Student: What makes this site on the sigma subunit of an AP complex, a bilaterian protein, awkward for a binder?

Tutor: It mixes two kinds of chemistry. One helical stretch offers greasy side chains, including a phenylalanine, which gain from being shielded from water. Right beside them sit acidic residues, and close by are basic ones. A binder has to cover the grease without leaving charges badly matched.

Student: Here are the sequences we begin with, the second being a minibinder of 85 residues.
Target, AP complex subunit sigma: MIQAILVFNNHGKPRLVRFYQRFPEEIQQQIVRETFHLVLKRDDNICNFLEGGSLIGGSDYKLIYRHYATLYFVFCVDSSESELGILDLIQVFVETLDKCFENVCELDLIFHMDKVHYILQEVVMGGMVLETNMNEIVAQIEAQNRLEKSEDQVLA
Starting binder: SRRPLTSREATVFRDMAARMEEALLRNGLRRRADAMTDELADAVERGPQSVLAVFAKYARSPGVGAVYRELMRKHARVVDAVLRQ

Predicted starting complex, target first:
Amino acid sequence: MIQAILVFNNHGKPRLVRFYQRFPEEIQQQIVRETFHLVLKRDDNICNFLEGGSLIGGSDYKLIYRHYATLYFVFCVDSSESELGILDLIQVFVETLDKCFENVCELDLIFHMDKVHYILQEVVMGGMVLETNMNEIVAQIEAQNRLEKSEDQVLA
Amino acid sequence: SRRPLTSREATVFRDMAARMEEALLRNGLRRRADAMTDELADAVERGPQSVLAVFAKYARSPGVGAVYRELMRKHARVVDAVLRQ
Repeated sequence: MIQAILVFNNHGKPRLVRFYQRFPEEIQQQIVRETFHLVLKRDDNICNFLEGGSLIGGSDYKLIYRHYATLYFVFCVDSSESELGILDLIQVFVETLDKCFENVCELDLIFHMDKVHYILQEVVMGGMVLETNMNEIVAQIEAQNRLEKSEDQVLA
Repeated sequence: SRRPLTSREATVFRDMAARMEEALLRNGLRRRADAMTDELADAVERGPQSVLAVFAKYARSPGVGAVYRELMRKHARVVDAVLRQ
């Protein structure tokens, strides 16, 4: 199962933080700091796959990431998840964001975090992969956008 | 006051941020562009007036004032609504 999804900029500032496992707030903050440190340290290597940190449960958890320009997309997963499957899922999520924001950037995460979380919920729910087909994800997002516009017009 | 941004405010402020970032970068002010982005992320949590204050602060940077004034005029309706709160 997916334990957490974290997005950082190139300076280690978190732009998206989603936990699917219950942790105390102090532990969540420590996981965020250590995850970026591990990913940044490994960024000079070819590997997109890292063993989990001591706070994430060591070798039982994996950090799988992709770097897109100024953003690191990091999925913390348990051993039940395929590494290649998660790399593909990260790509699907980023491509969906690109479709919705017409070349997603850090500012979209800052100013439209609610929409980013909604998009993420169409891909991952409760740590379980919900949908992997980008066309189905985009169709669901656009259907929801039409519903929200209809509700706004009725209330106006 | 401390509240979430409206959809229209988020759209306007994202445009302002992108245009001011571009201006800072054109003038060789990358560290200021990065700092503005971080301050905007914090300001969103405090509300729309705090976001405008960040823009005003970075408007004093060399080569940015003209772009800032253009954006303030372009988005005057939203900016005026925020400032009257």

Tutor: Keep in mind that the structures and the outcomes here are all computed by a prediction model; no experiment has tested them. In the starting model, the binder's first two helices do most of the work. Leu5, Ala10, Phe13, Arg14, Ala17, Leu40 and Val44 gather around the target's Phe111. Arg14 also pairs with the target's Asp108, and the binder's Asp38 pairs with the target's Arg15.

Student: Let's take Glu21, on the binder's first helix. How does the swap glutamate 21 to glutamine affect how well the binder recognises the target?

Tutor: Predicted recognition improves, so this swap is carried forward. Glu21 has only a marginal contact with the target's Leu107, whereas Gln21 settles against it. A likely reason is that a neutral side chain sits more comfortably beside a greasy leucine than a charged one does.

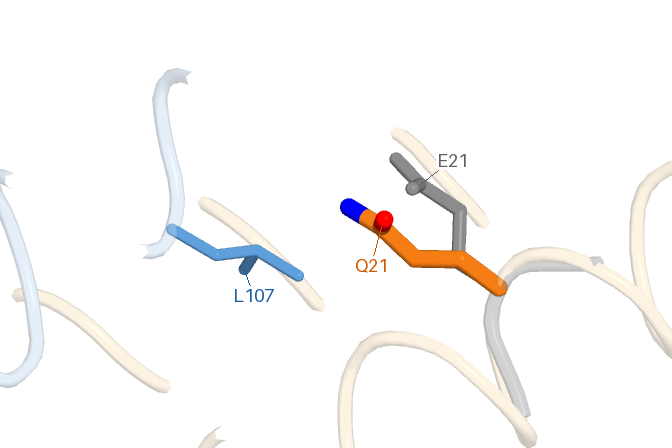
Glutamate 21 to glutamine, with the old side chain in gray, the new one in orange and the target's Leu107 in blue. These views use one predicted model apiece and draw its polar contacts as dashes; the text counts only contacts that most of the models share.

Student: Next is Leu83, on the binder's fourth helix. Could leucine 83 to arginine boost binding?

Tutor: Yes, it likely boosts binding, and the best design so far now carries Arg83 as well as Gln21. Yet neither leucine nor arginine at 83 holds any lasting contact with the target. The contacts therefore don't explain the gain.

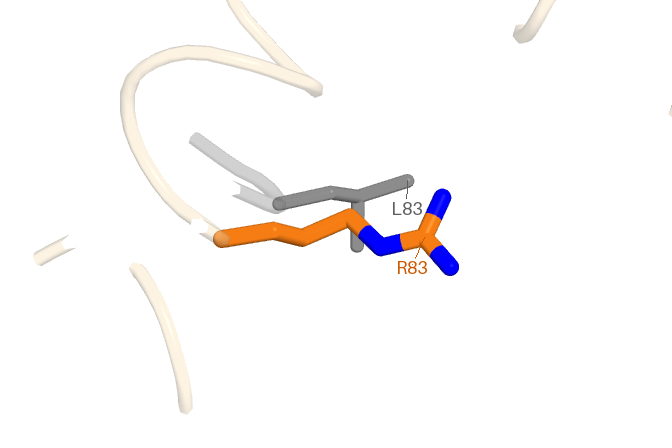
Leucine 83 to arginine, with no target residue close enough to be drawn.

Student: Suppose aspartate 38 to asparagine, on the second helix, were introduced. What would happen to binding?

Tutor: Probably little change, so Asp38 stays. Asp38 touches the target's Lys13 and forms a salt bridge with its Arg15, but it also sits near the target's Glu106, a like charge. Asn38 keeps the Lys13 contact and replaces the salt bridge with a hydrogen bond to Arg15. Perhaps losing the attraction is offset by losing the repulsion.

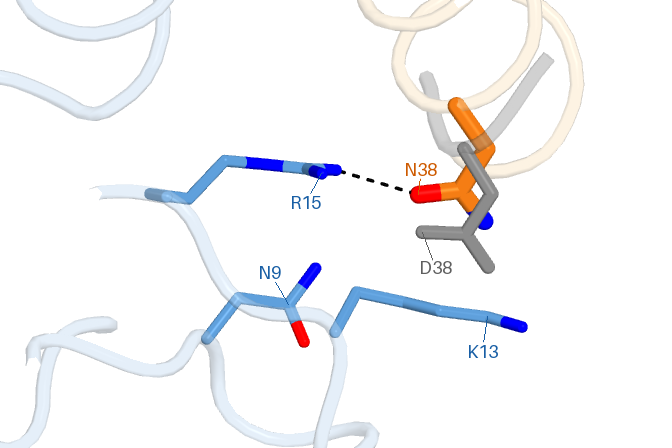
Aspartate 38 to asparagine, beside the target's Asn9, Lys13 and Arg15.

Student: What about Arg14, on the first helix? How does arginine 14 to histidine affect recognition?

Tutor: Predicted recognition looks essentially the same, and the best design so far keeps Arg14. The arginine lies along the target's Leu107 and Phe111 and forms a salt bridge with Asp108. His14 still reaches all three, with a hydrogen bond to Asp108 in place of the salt bridge, though Gln21 loses its contact with Leu107. Both side chains can offer something polar to the aspartate, which may be why they come out level.

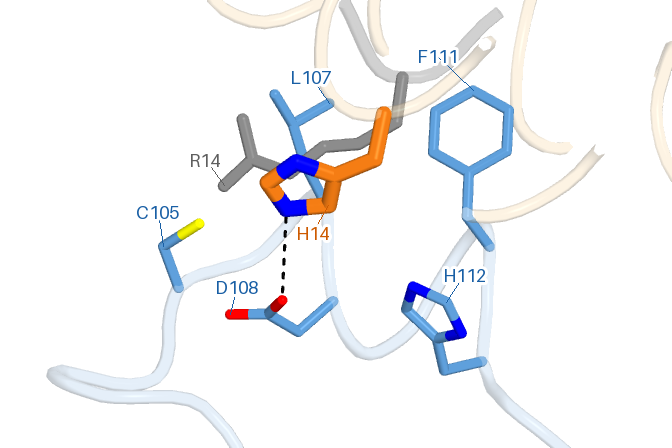
Arginine 14 to histidine, near the target's Cys105, Leu107, Asp108, Phe111 and His112.

Student: One turn further along that helix is Ala17. Could alanine 17 to histidine boost binding?

Tutor: No, it likely reduces binding, and by a large margin, so Ala17 stays. The alanine nestles against the target's Leu107 and Phe111. With histidine, the model finds no placement it trusts, so there are no new contacts to read. My inference is that a bigger, more polar side chain is poorly suited to this greasy spot, though one swap can't separate size from polarity.

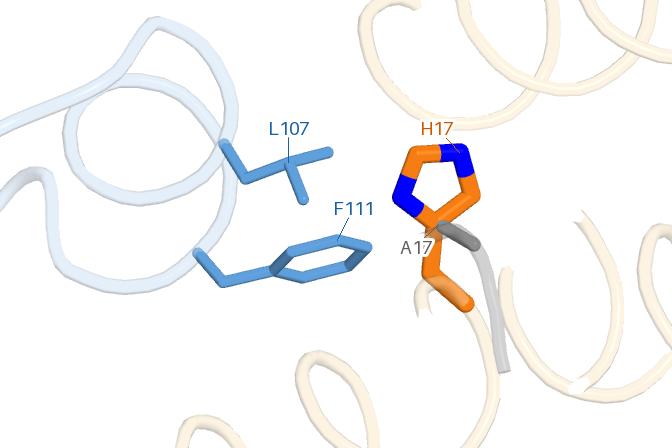
Alanine 17 to histidine, at the target's Leu107 and Phe111.

Student: Back to position 14, this time with the charge reversed. Suppose arginine 14 to glutamate were introduced. What would happen?

Tutor: Probably little change in binding, and Arg14 remains in place. Glu14 brings a negative charge close to the target's Asp108, which ought to cost something. It also makes hydrogen bonds to the backbone of Asp108 and to the target's His112, and it still touches Leu107 and Phe111. Those new bonds may pay for the repulsion.

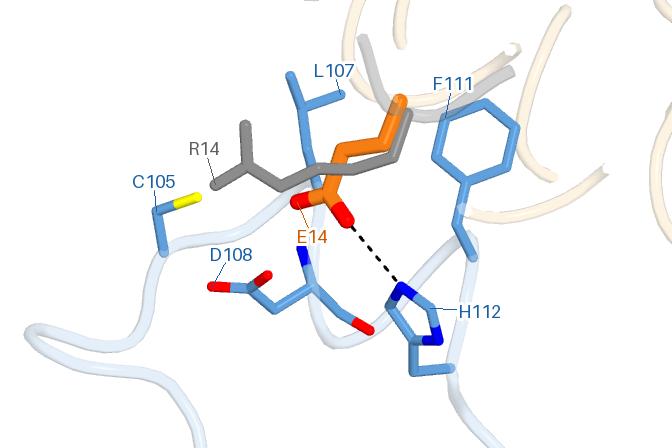
Arginine 14 to glutamate, near the target's Cys105, Leu107, Asp108, Phe111 and His112.

Student: And position 21 again, now glutamine 21 to histidine. How does that affect recognition?

Tutor: Recognition is predicted to stay about level with the best design so far, which keeps Gln21. The glutamine rests on the target's Leu107, while His21 has no lasting contact. So that touch seems to matter little. Histidine, like glutamine, usually carries no negative charge, which fits the idea that shedding glutamate's charge is what helps here.

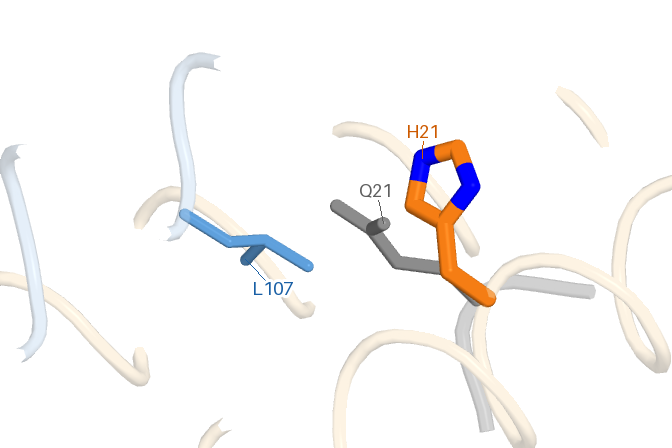
Glutamine 21 to histidine, near the target's Leu107.

Student: Leu40, on the second helix, also faces Phe111. Could leucine 40 to lysine boost binding?

Tutor: No, it likely reduces binding, and heavily, so Leu40 is retained. The leucine covers the target's Phe111. For Lys40 the model gives no placement worth trusting. Presumably a charged side chain is a poor replacement for a greasy one against that ring.

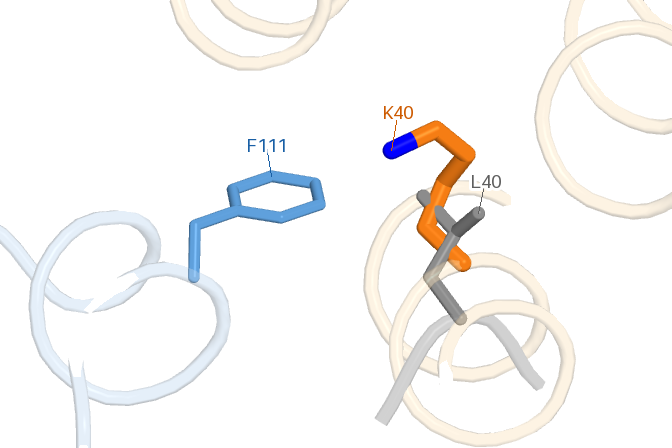
Leucine 40 to lysine, at the target's Phe111.

Student: Suppose aspartate 34 to histidine, on the same helix, were introduced. What would happen to binding?

Tutor: It would probably barely move, and Asp34 stays. Asp34 hydrogen-bonds to the target's His11. His34 keeps that bond and adds some contact with the same residue. Since the bond survives either way, a level result is reasonable.

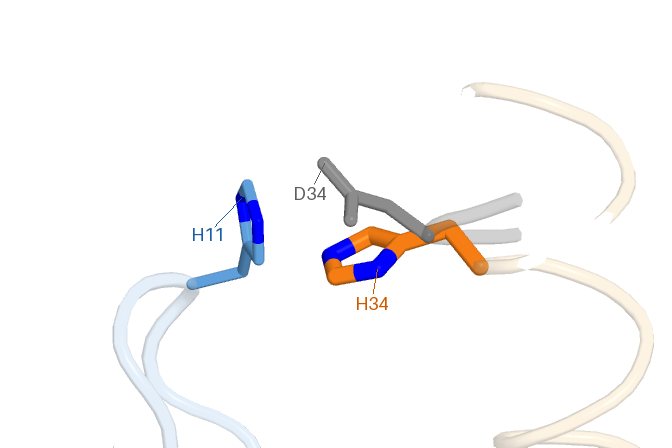
Aspartate 34 to histidine, at the target's His11.

Student: Position 40 once more, with leucine 40 to methionine. How does this one affect recognition?

Tutor: The prediction is essentially unchanged recognition, and the best design so far keeps Leu40. Met40 still covers the target's Phe111, although the binder's Ala10 loses its own contact there. Methionine is also greasy and uncharged, which probably explains why it is tolerated.

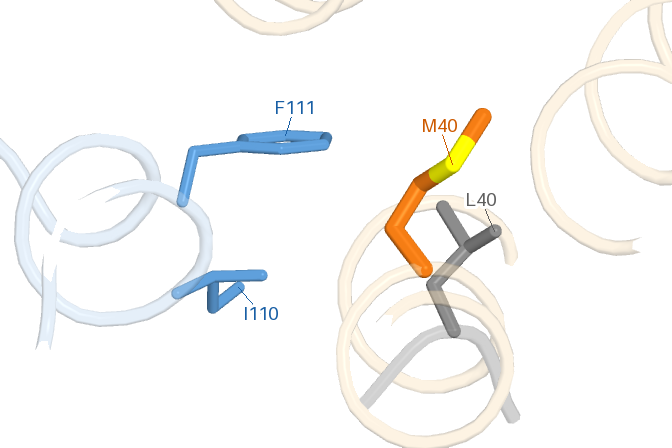
Leucine 40 to methionine, near the target's Ile110 and Phe111.

Student: Now Arg46, toward the end of the second helix. Could arginine 46 to glutamate boost binding?

Tutor: Yes, it likely boosts binding, and Glu46 joins Gln21 and Arg83 in the best design so far. Neither side chain at 46 keeps a contact with the target. Asp34 does gain some contact with the target's His11, but that alone is thin evidence, so the cause stays open.

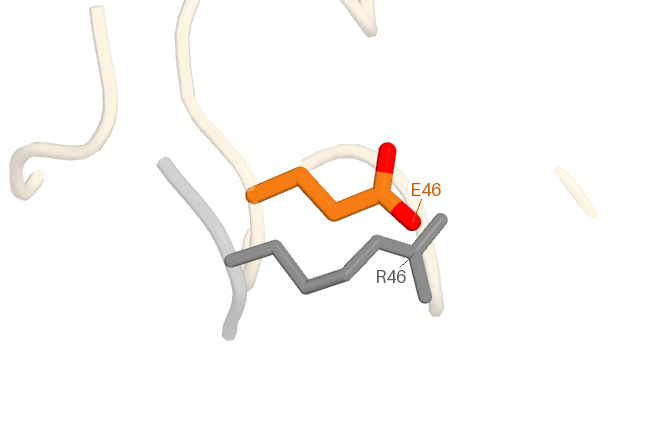
Arginine 46 to glutamate, with no target residue close enough to be drawn.

Student: Suppose we restored the original residue at 83, arginine 83 to leucine, in this newer background. What would happen?

Tutor: Binding would probably weaken, and by a lot, so Arg83 stays. Again, neither residue holds a contact with the target. The round agrees with the earlier one in preferring arginine to leucine, but the contacts still don't say why.

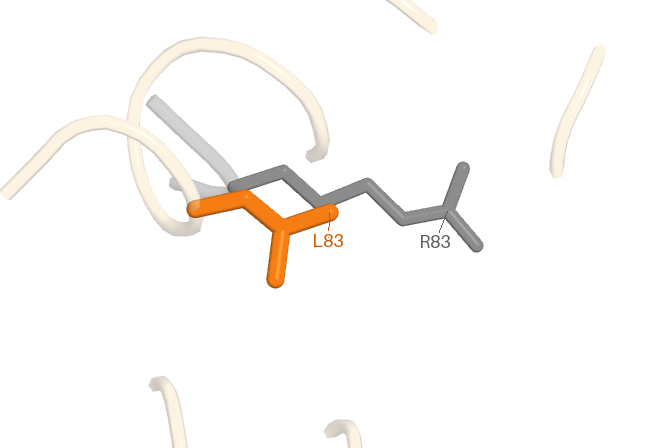
Arginine 83 to leucine, with no target residue close enough to be drawn.

Student: Phe13, on the first helix, sits at Phe111 too. How does phenylalanine 13 to methionine affect recognition?

Tutor: Predicted recognition is about the same, and Phe13 is kept. Both side chains cover the target's Phe111. It seems that a large greasy group is enough here, and that an aromatic ring isn't essential.

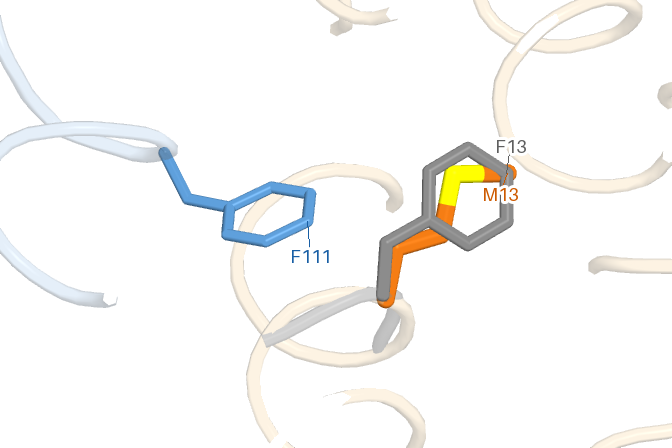
Phenylalanine 13 to methionine, at the target's Phe111.

Student: Could glutamine 49 to histidine, on the third helix, boost binding?

Tutor: No, binding likely stays level, and Gln49 remains. Neither residue makes a lasting contact with the target, so the swap has no visible way to change the interface directly.

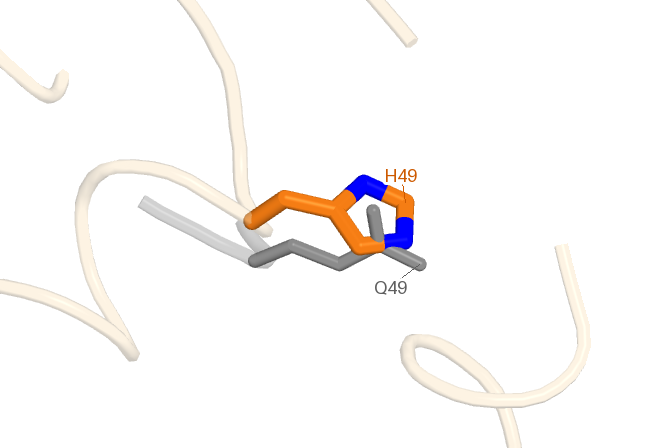
Glutamine 49 to histidine, with no target residue close enough to be drawn.

Student: Suppose alanine 41 to glutamine, on the second helix, were introduced. What would happen to binding?

Tutor: Probably little change, so Ala41 stays. Ala41 touches the target's Ile110. Gln41 does too, and adds hydrogen bonds to the target's Arg15 and to the backbone of Pro14. Meanwhile Asp34 loses its contact with His11, and Asp38 no longer sits close to Glu106. The new bonds may be offset by the loss at His11 and by the cost of stripping water from polar groups.

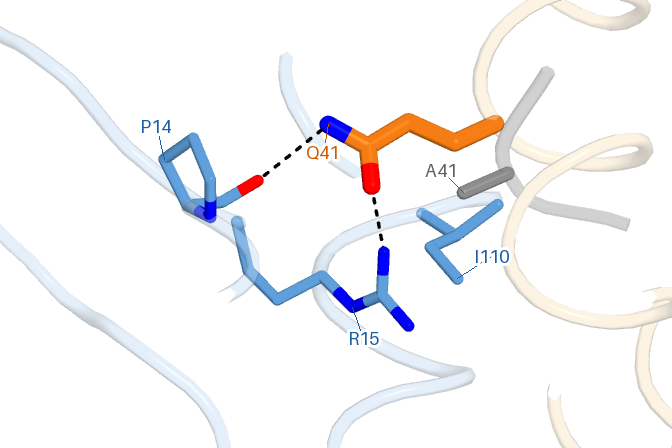
Alanine 41 to glutamine, near the target's Pro14, Arg15 and Ile110.

Student: So which design comes out on top overall?

Tutor: The one carrying glutamate 21 to glutamine, leucine 83 to arginine and arginine 46 to glutamate. It is predicted to be far better than the starting binder, with a confidently modelled interface.
Final binder: SRRPLTSREATVFRDMAARMQEALLRNGLRRRADAMTDELADAVEEGPQSVLAVFAKYARSPGVGAVYRELMRKHARVVDAVRRQ

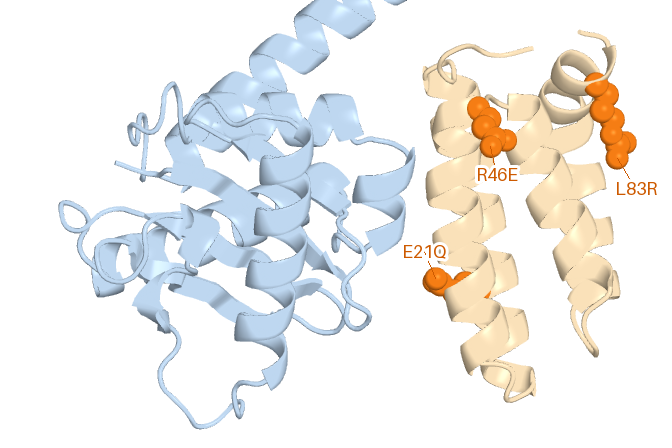
The whole final complex, with the target in pale blue, the binder in pale orange and the side chains that differ from the start as orange spheres.

Student: What does this target want from a binder, then?

Tutor: Above all, the predictions favor greasy cover for the target's Phe111. Position 40 accepts leucine or methionine but not lysine, and position 13 accepts phenylalanine or methionine. Position 17 favors small alanine over histidine. Leu5, Ala10, Val44 and Val51 also touch Phe111, but no swap tests them.

Around that core, polar partners have more freedom. Arginine, histidine and glutamate all serve at 14, aspartate or asparagine at 38 facing Arg15, and aspartate or histidine at 34 facing His11. Position 41 takes alanine or glutamine. At 21, near Leu107, glutamine is favored over glutamate, and histidine matches glutamine.

Away from the contacts, arginine is favored over leucine at 83 and glutamate over arginine at 46, for reasons the contacts leave open. What to avoid, on these predictions, is a charge at 40, a bulky polar group at 17, and the assumption that an extra hydrogen bond must help.